# A helical minibinder against a TetR-like C-terminal domain

The target, a TetR-like C-terminal domain-containing protein from Streptomyces: MPARPRSTAAGAPRPDCSSKPSPTPSPASATPPPQPRTGSLRTDLVRLLGAFADALDRPHGRALRPLLAQRARHPELYAEVYRRVVLPHKEILLGVLGAAVERGEAGPGALGVRTAATAPRLVIAAHMEQGTVPRDEVEALVDEVLMPLFTAGGGGNVPGPEERSTMGA

The starting binder, 63 residues long: SPTVRLFLLLYFLATRDSGGDPDEQREALEFAVYILRQFLEDRGASEEEVEAEIEALRELVRQ

Folding the sequences together gives this model.
Amino acid sequence: MPARPRSTAAGAPRPDCSSKPSPTPSPASATPPPQPRTGSLRTDLVRLLGAFADALDRPHGRALRPLLAQRARHPELYAEVYRRVVLPHKEILLGVLGAAVERGEAGPGALGVRTAATAPRLVIAAHMEQGTVPRDEVEALVDEVLMPLFTAGGGGNVPGPEERSTMGA
Amino acid sequence: SPTVRLFLLLYFLATRDSGGDPDEQREALEFAVYILRQFLEDRGASEEEVEAEIEALRELVRQ
């Protein structure tokens, strides 16, 4: 064993010292969550953006704000953190939106670069203001902003507030 | 190395609001180690080179 593989030297069972003899970063930053596939855009968005909010609460997610503020100074570091923290969630988001478009639940405009980017940007902004984004805030962002945005339909086909409850399902 | 010092900056930014919490410090270090490993592997570093750079990062954090 090249290092303290069992890592029980201090005796205290901490995730870093004793449960992982050669501690590695949390799988959450290296392994994106599985794409939610519940058949409901709302439910999938709440699950995905809740997982993203949880990732932002980890130390590595908290580094994003200061890295963004000084991106011109260390663009390569911002790019690496963005690639590992933000990009995996954005790729899963595009999968969620794509499936919703295929079901007719979202308009194809939802896949537009700026439209899709609204979801992670709202969660990041809320996290910057509040320090964390509780479940209720994720649900509010989804219900009040993102569902209207993603279901608007590209061709002006907005039958009204009852669209999601109509027989058009 | 310039690379190790860049990832030390990442560690510092990840822990600046942790209030000295040792669990968050350990988590931030392991994230920085993970990203450093990926960065070096993407650039063709051998396992020996990767481990040497990781140990250098860990040593700097201990200071």
């Amino acid at each position: 064993m090249p290092a303290r593989p069992r890592s029980t030297a201090a005796g205290a069972p901490r995730p870093d010292c004793s449960s992982k003899p050669s501690p590695t970063p949390s799988p959450a930053s290296a392994t994106p969550p599985p794409q939610p596939r519940t058949g409901s855009l709302r439910t999938d968005l709440v699950r995905l953006l809740g997982a993203f909010a949880d990732a932002l609460d980890r130390p590595h997610g908290r580094a994003l704000r200061p890295l963004l503020a000084q991106r011109a100074r260390h663009p390569e570091l911002y790019a690496e953190v963005y690639r590992r923290v933000v990009l995996p969630h954005k790729e899963i988001l595009l999968g969620v939106l794509g499936a919703a478009v295929e079901r007719g639940e979202a308009g194809p405009g939802a896949l537009g670069v700026r439209t899709a980017a609204t979801a992670p940007r709202l969660v990041i902004a809320a996290h910057m203001e509040q320090g964390t984004v509780p479940r209720d805030e994720v649900e509010a962002l989804v219900d009040e902003v993102l569902m209207p945005l993603f279901t608007a339909g590209g061709g002006g086909n907005v039958p009204g507030p009852e669209e999601r409850s109509t027989m058009g399902a | 190395s310039p690379t190790v010092r860049l990832f030390l900056l990442l560690y510092f930014l990840a822990t600046r609001d942790s209030g000295g919490d040792p669990d968050e410090q350990r988590e931030a270090l392991e994230f920085a180690v993970y990203i450093l490993r990926q960065f070096l592997e993407d650039r063709g570093a051998s396992e020996e080179e990767v481990e040497a750079e990781i140990e250098a990062l860990r040593e700097l954090v201990r200071q």

The site was a mostly helical stretch of the target running from Arg58 to Val85. The binder's first helix laid Leu6, Phe7, Leu9, Leu10 and Leu13 over a largely nonpolar patch that included target Pro66, Leu67, His74 and Leu77. Its second helix ran from target Arg58, Pro59 and Arg62 at one end to target Glu80, Arg83 and Arg84 at the other.

All structures and binding changes here were computed, not measured, and reflect a prediction model's assessment of each interface. Each mutant was compared with the baseline, the best design up to that point.

## The second helix and the target's charged residues

The first mutant combined E24I, E27R and A28E, and scored far below the baseline. Binder Glu24 and Glu27 had formed salt bridges with target Arg62 and Arg58, respectively, while resting against target Pro59, which binder Ala28 only grazed. The mutant could not be placed reliably on the target. Removing both acids and putting a positive charge near the arginines was a plausible cause, though the mutations could not be judged separately.

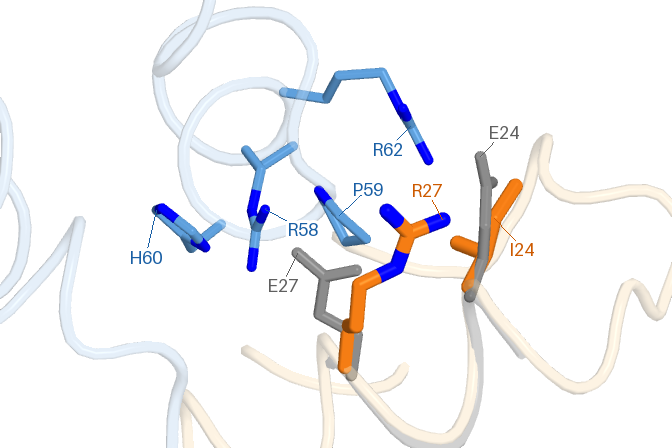
E27R and E24I laid onto the earlier pose near target Arg58, Pro59, His60 and Arg62, with old side chains gray, new ones orange and target residues blue. In every panel, a dashed line is a polar contact in that particular model; the discussion ignores those that don't recur across predictions.

E27V alone was predicted to bind worse. Its pose was uncertain, but valine could not have kept the salt bridge to target Arg58. This suggested that position 27 supplied a useful charge as well as contact with target Pro59.

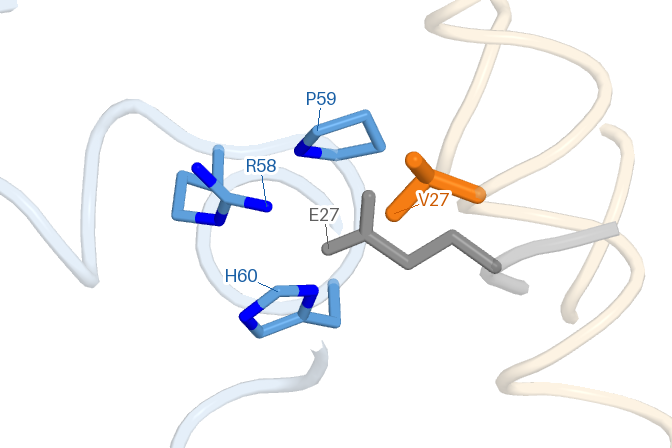
E27V beside target Arg58, Pro59 and His60.

D42R scored about level with the baseline. Binder Asp42 had paired with target Arg83 and Arg84, whereas the arginine paired with target Glu80 and sat near the like charge of Arg83. Despite added contacts from binder Glu24 and Phe31, the exchange apparently broke even, and Asp42 stayed.

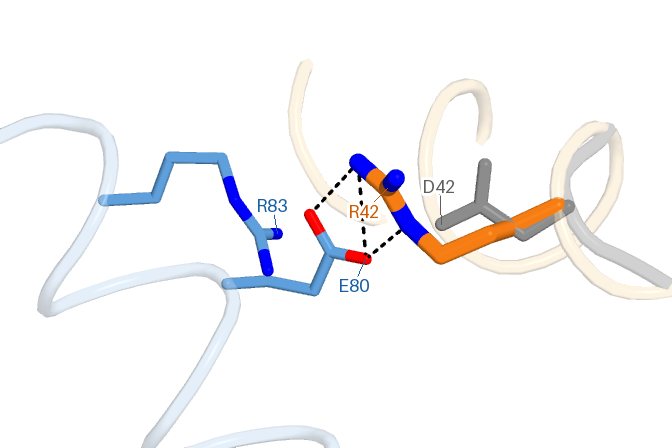
D42R near target Glu80 and Arg83, with the old binder laid onto the new pose.

With F31L, predicted binding was worse. The ring of binder Phe31 had lain against target His60 and Val85, and the mutant had no dependable pose. Leucine is also hydrophobic, so the ring's size or flat shape probably mattered.

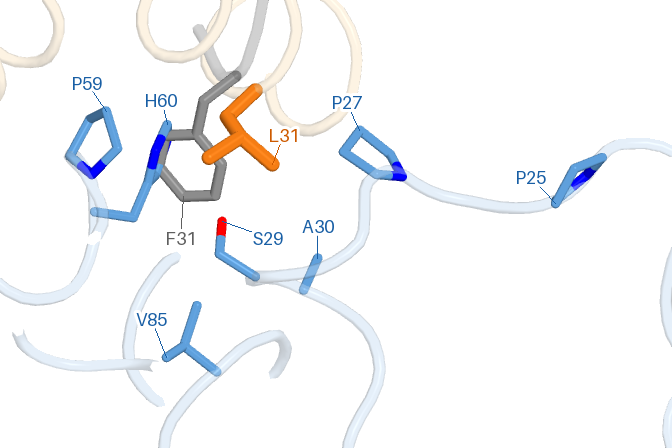
F31L among target residues including Ala30, Pro59, His60 and Val85.

## Nonpolar contacts and the margins of the site

Together, L13S, A14I and R43M scored far below the baseline. Binder Leu13 had covered target Pro66 and Leu67, Ala14 had met target Pro59, and Arg43 had only brushed target Glu80. No trustworthy complex emerged. Serine may have left a nonpolar surface uncovered, or isoleucine may have crowded the proline.

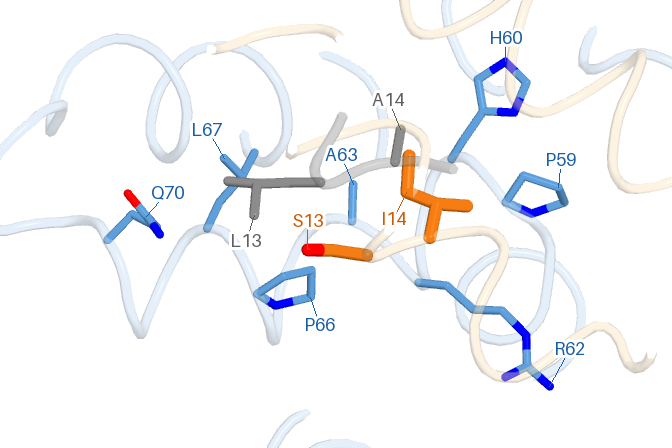
A14I and L13S near target Pro59, Ala63, Pro66 and Leu67.

R26F left predicted binding essentially unchanged. Neither side chain made a lasting contact with the target, so the ring presumably had nothing to bury itself against. It was not kept.

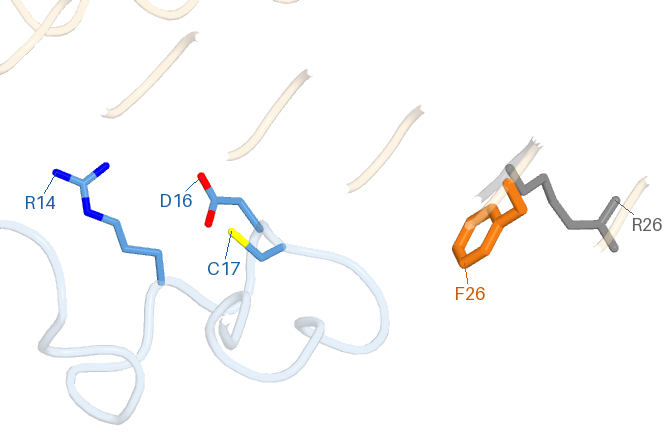
R26F with target Arg14, Asp16 and Cys17.

The mutant carrying L9Y, R26Q and Q38G was predicted to bind far better and became the baseline. Binder Tyr9 kept the leucine's contacts with target His74 and Leu77 and added a hydrogen bond to target Gln70. Tyrosine suits such a border, with a ring for the nonpolar surface and a hydroxyl for the polar neighbor. Binder Gln26 stayed out of contact, while Gly38 replaced the glutamine's packing against target Arg84 with a backbone hydrogen bond to it.

Binder Ile35 also reached target Val81, and the backbone of binder Phe39 formed a hydrogen bond with target Glu80. Losing the side chain at 38 may have let the helix settle closer, but no single mutation could be credited.

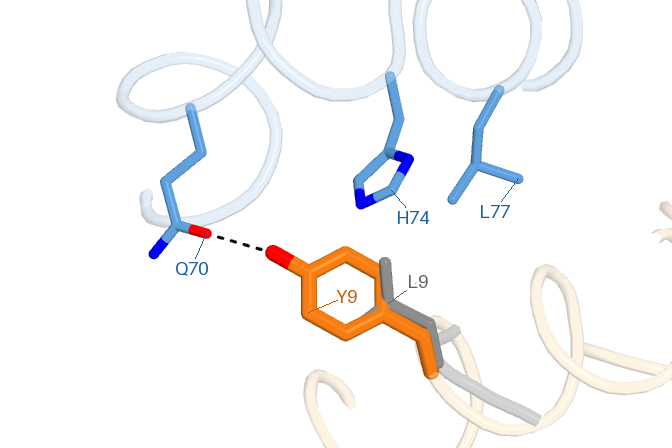
L9Y beside target Gln70, His74 and Leu77.

L13F, E24F and D42W, made together, scored far below this new baseline. Binder Leu13 had touched target Pro66 and Leu67, Glu24 had bridged target Arg58 and Arg62, and Asp42 had bridged target Arg83 and Arg84. The mutant's placement was unreliable. Aromatic rings could not replace those ion pairs, and their bulk may also have interfered.

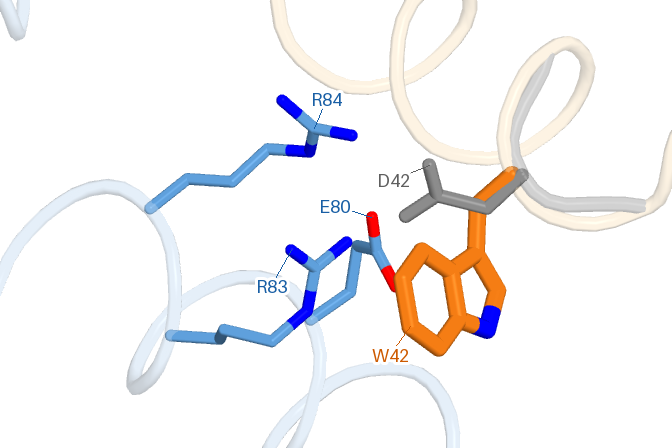
D42W laid onto the earlier pose near target Glu80, Arg83 and Arg84.

E30Q made no appreciable difference to the score. Binder Glu30 had no persistent partner, and the glutamine only skimmed target Ser26 and Pro27. Binder Phe39 gained contact with target Glu76, to no evident benefit, and Glu30 was retained.

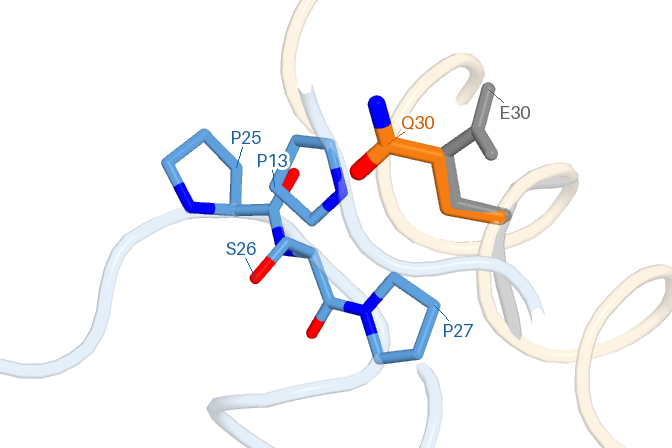
E30Q near target Pro25, Ser26 and Pro27, with the old binder laid onto the new pose.

## The surfaces around target Leu77 and His60

Predicted binding was far worse with L10V, F31L and R43K. In the baseline, binder Leu10 lay against target Leu77 and Val81, Phe31 touched target Ala30, His60, Val81 and Val85, and Arg43 paired with target Glu80. The mutant gave no credible pose. Each mutation preserved chemical class, but shrinking both hydrophobic side chains probably left gaps, and F31L had already cost something alone.

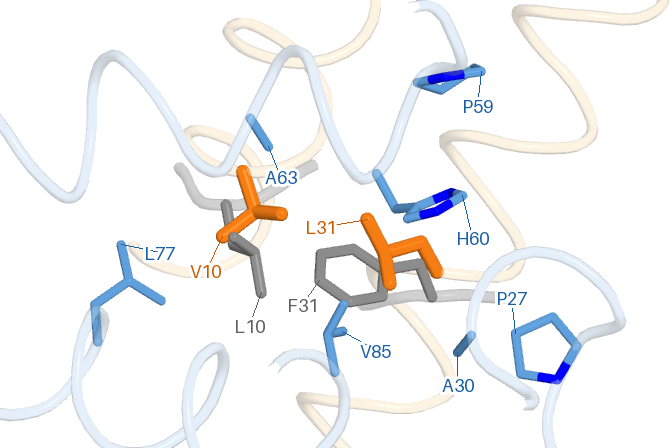
F31L and L10V near target Ala30, His60, Leu77 and Val85.

The combination of L6E, L10M and E24D also scored far below the baseline. Binder Leu6 and Leu10 had both touched target Leu77, and neither replacement held a contact with the target. The shorter binder Asp24 kept the bridge to target Arg58 but lost that to Arg62. The binder shifted, and its Tyr9 lost target Gln70, His74 and Leu77, while its Phe7 and Tyr11 found new partners. A charge on the hydrophobic face of the first helix may have helped dislodge it.

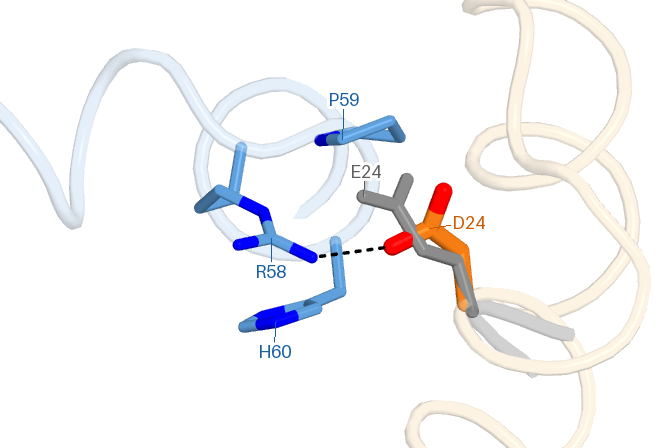
E24D near target Arg58, Pro59 and His60, with the old binder laid onto the new pose.

A mutant with E27S, F31L and R43H was predicted to bind far worse. It gave up the acid that paired with target Arg58, the ring against target His60 and the arginine that paired with target Glu80. Its pose was unresolved, but the result agreed with the earlier single mutations at binder positions 27 and 31.

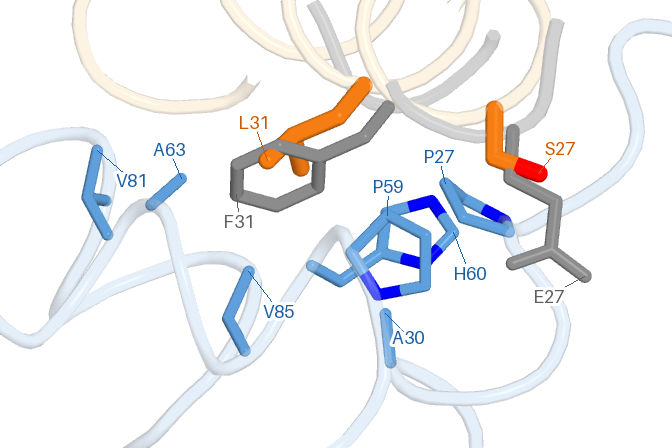
F31L and E27S near target Pro59, His60, Val81 and Val85.

## Along and beside the two binder helices

G38Y scored far below the baseline. The backbone of binder Gly38 had been hydrogen-bonded to target Arg84, and with tyrosine no convincing complex was found. A large ring probably did not fit where the helix approached so closely.

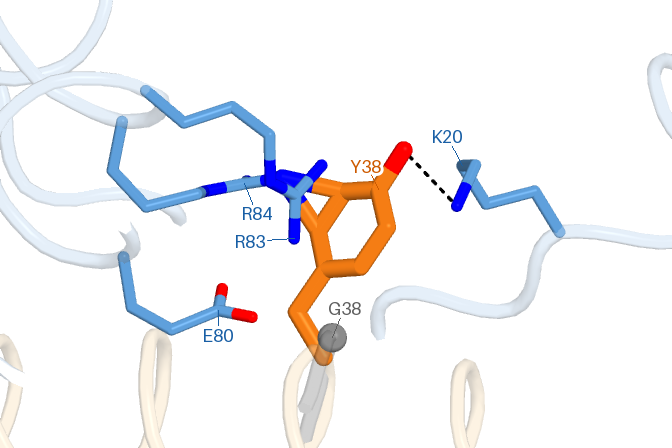
G38Y near target Glu80, Arg83 and Arg84.

F12N was predicted to bind better and was carried forward. Neither binder Phe12 nor Asn12 held a contact with the target. Elsewhere, binder Tyr34 and Phe39 gained contacts with target Arg84 and Glu76, while binder Leu10 lost target Val81 and Arg43 lost its bridge to target Glu80. These changes did not clearly explain the gain, which may have been indirect.

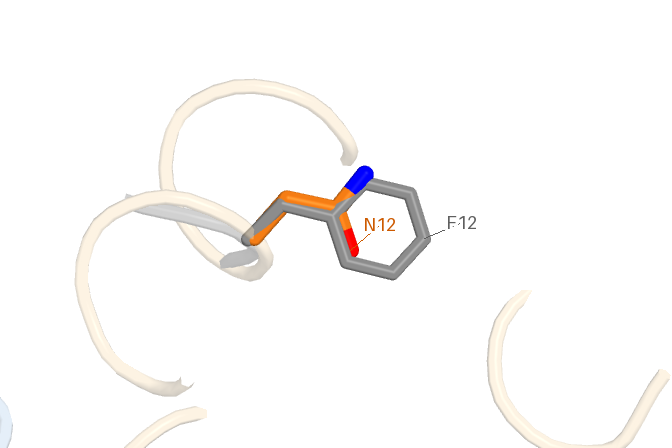
F12N, with no target residue close enough to be drawn.

D42R, made on this baseline, scored above it and was kept. Binder Asp42 had by now been bridging only target Arg83, while lying near the like charge of target Glu80. The arginine paired with Glu80 and lay against Arg83, despite their shared charge. Binder Tyr34 gained a hydrogen bond to the backbone of target Arg84, and binder Glu24 lost its bridge to target Arg58.

The same mutation had been neutral in the starting design. Here the aspartate had less to lose and binder Arg43 had released target Glu80, which may explain the difference.

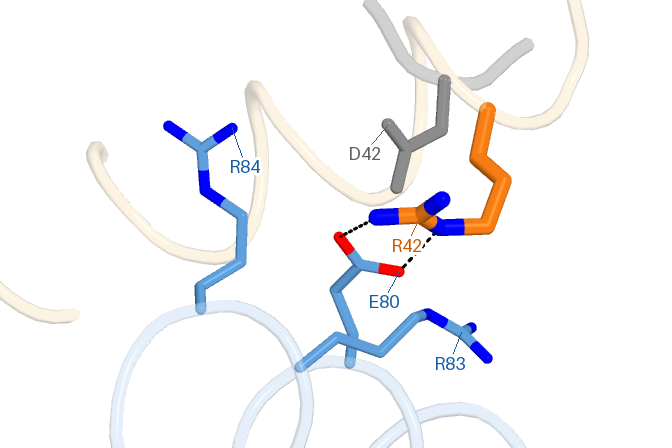
D42R beside target Glu80, Arg83 and Arg84.

With G38E, predicted binding was far worse. Binder Gly38 had lightly touched target Glu80 and Arg84, but the glutamate found no stable partner despite the nearby arginines. The pose moved, and binder Ile35 lost target Glu80 and Val81. As with tyrosine, a side chain here seemed to disturb the close approach, and repulsion from Glu80 may have contributed.

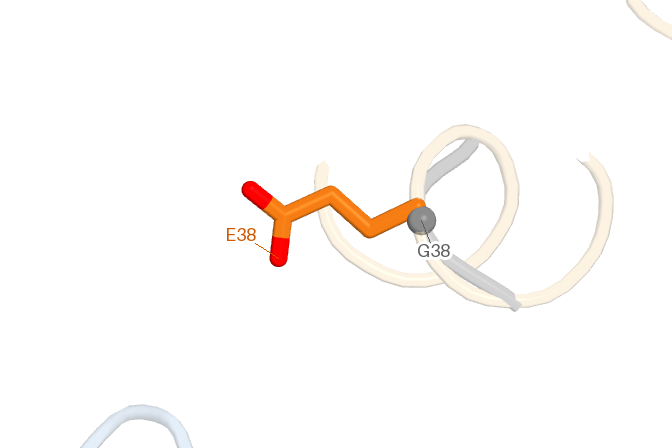
G38E with the old binder laid onto the new pose and no target residue close enough to be drawn.

A28V scored far below the baseline. Binder Ala28 had just reached target Pro59, and valine made fuller contact with Pro59 and His60. However, binder Tyr9 lost target His74 and Leu77, and binder Leu10 also lost Leu77. The branched side chain may have acted as a wedge, gaining local contact at the first helix's expense.

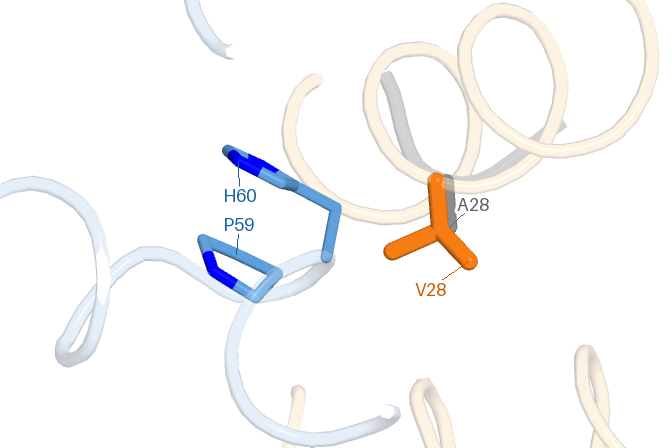
A28V near target Pro59 and His60, with the old binder laid onto the new pose.

## The complete interface

The best design carried L9Y, F12N, R26Q, Q38G and D42R. It scored far above the starting binder, and its interface was predicted with confidence.

Its sequence: SPTVRLFLYLYNLATRDSGGDPDEQQEALEFAVYILRGFLERRGASEEEVEAEIEALRELVRQ

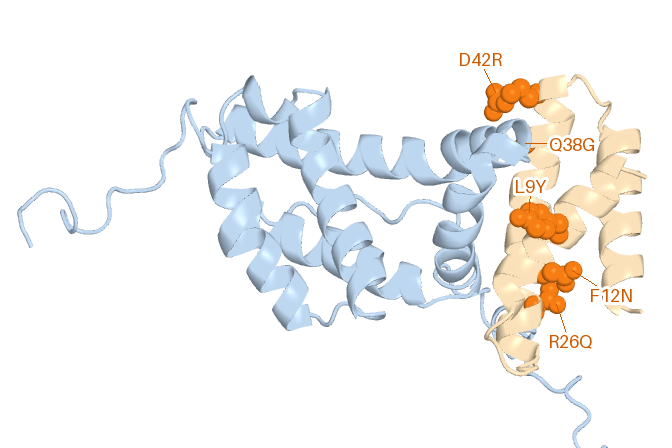
The final complex, with the target pale blue, the binder pale orange and side chains that differ from the start as orange spheres.

The predictions favored hydrophobic cover for target Pro66, Leu67, His74 and Leu77, supplied by binder Leu6, Phe7, Tyr9, Leu10 and Leu13. Tyr9 arrived with other mutations, and its hydrogen bond to target Gln70 was absent from the final interface. On the second helix, they favored glutamates at 24 and 27 facing target Arg62 and Arg58, and a phenylalanine at 31 against target His60. Binder Tyr34, Ile35 and Phe39 engaged the region from target Glu76 to Arg84, but were never varied.

They also favored small residues at binder positions 28 and 38, an arginine at 42 facing target Glu80 once the surroundings had changed, and asparagine over phenylalanine at 12, for unclear reasons. Positions 26 and 30 appeared tolerant. The changes to avoid, on this computed evidence, were removing the acid at 27, shrinking the ring at 31, adding bulk at 28 or 38 and, less certainly, putting polar residues on the first helix's contact face.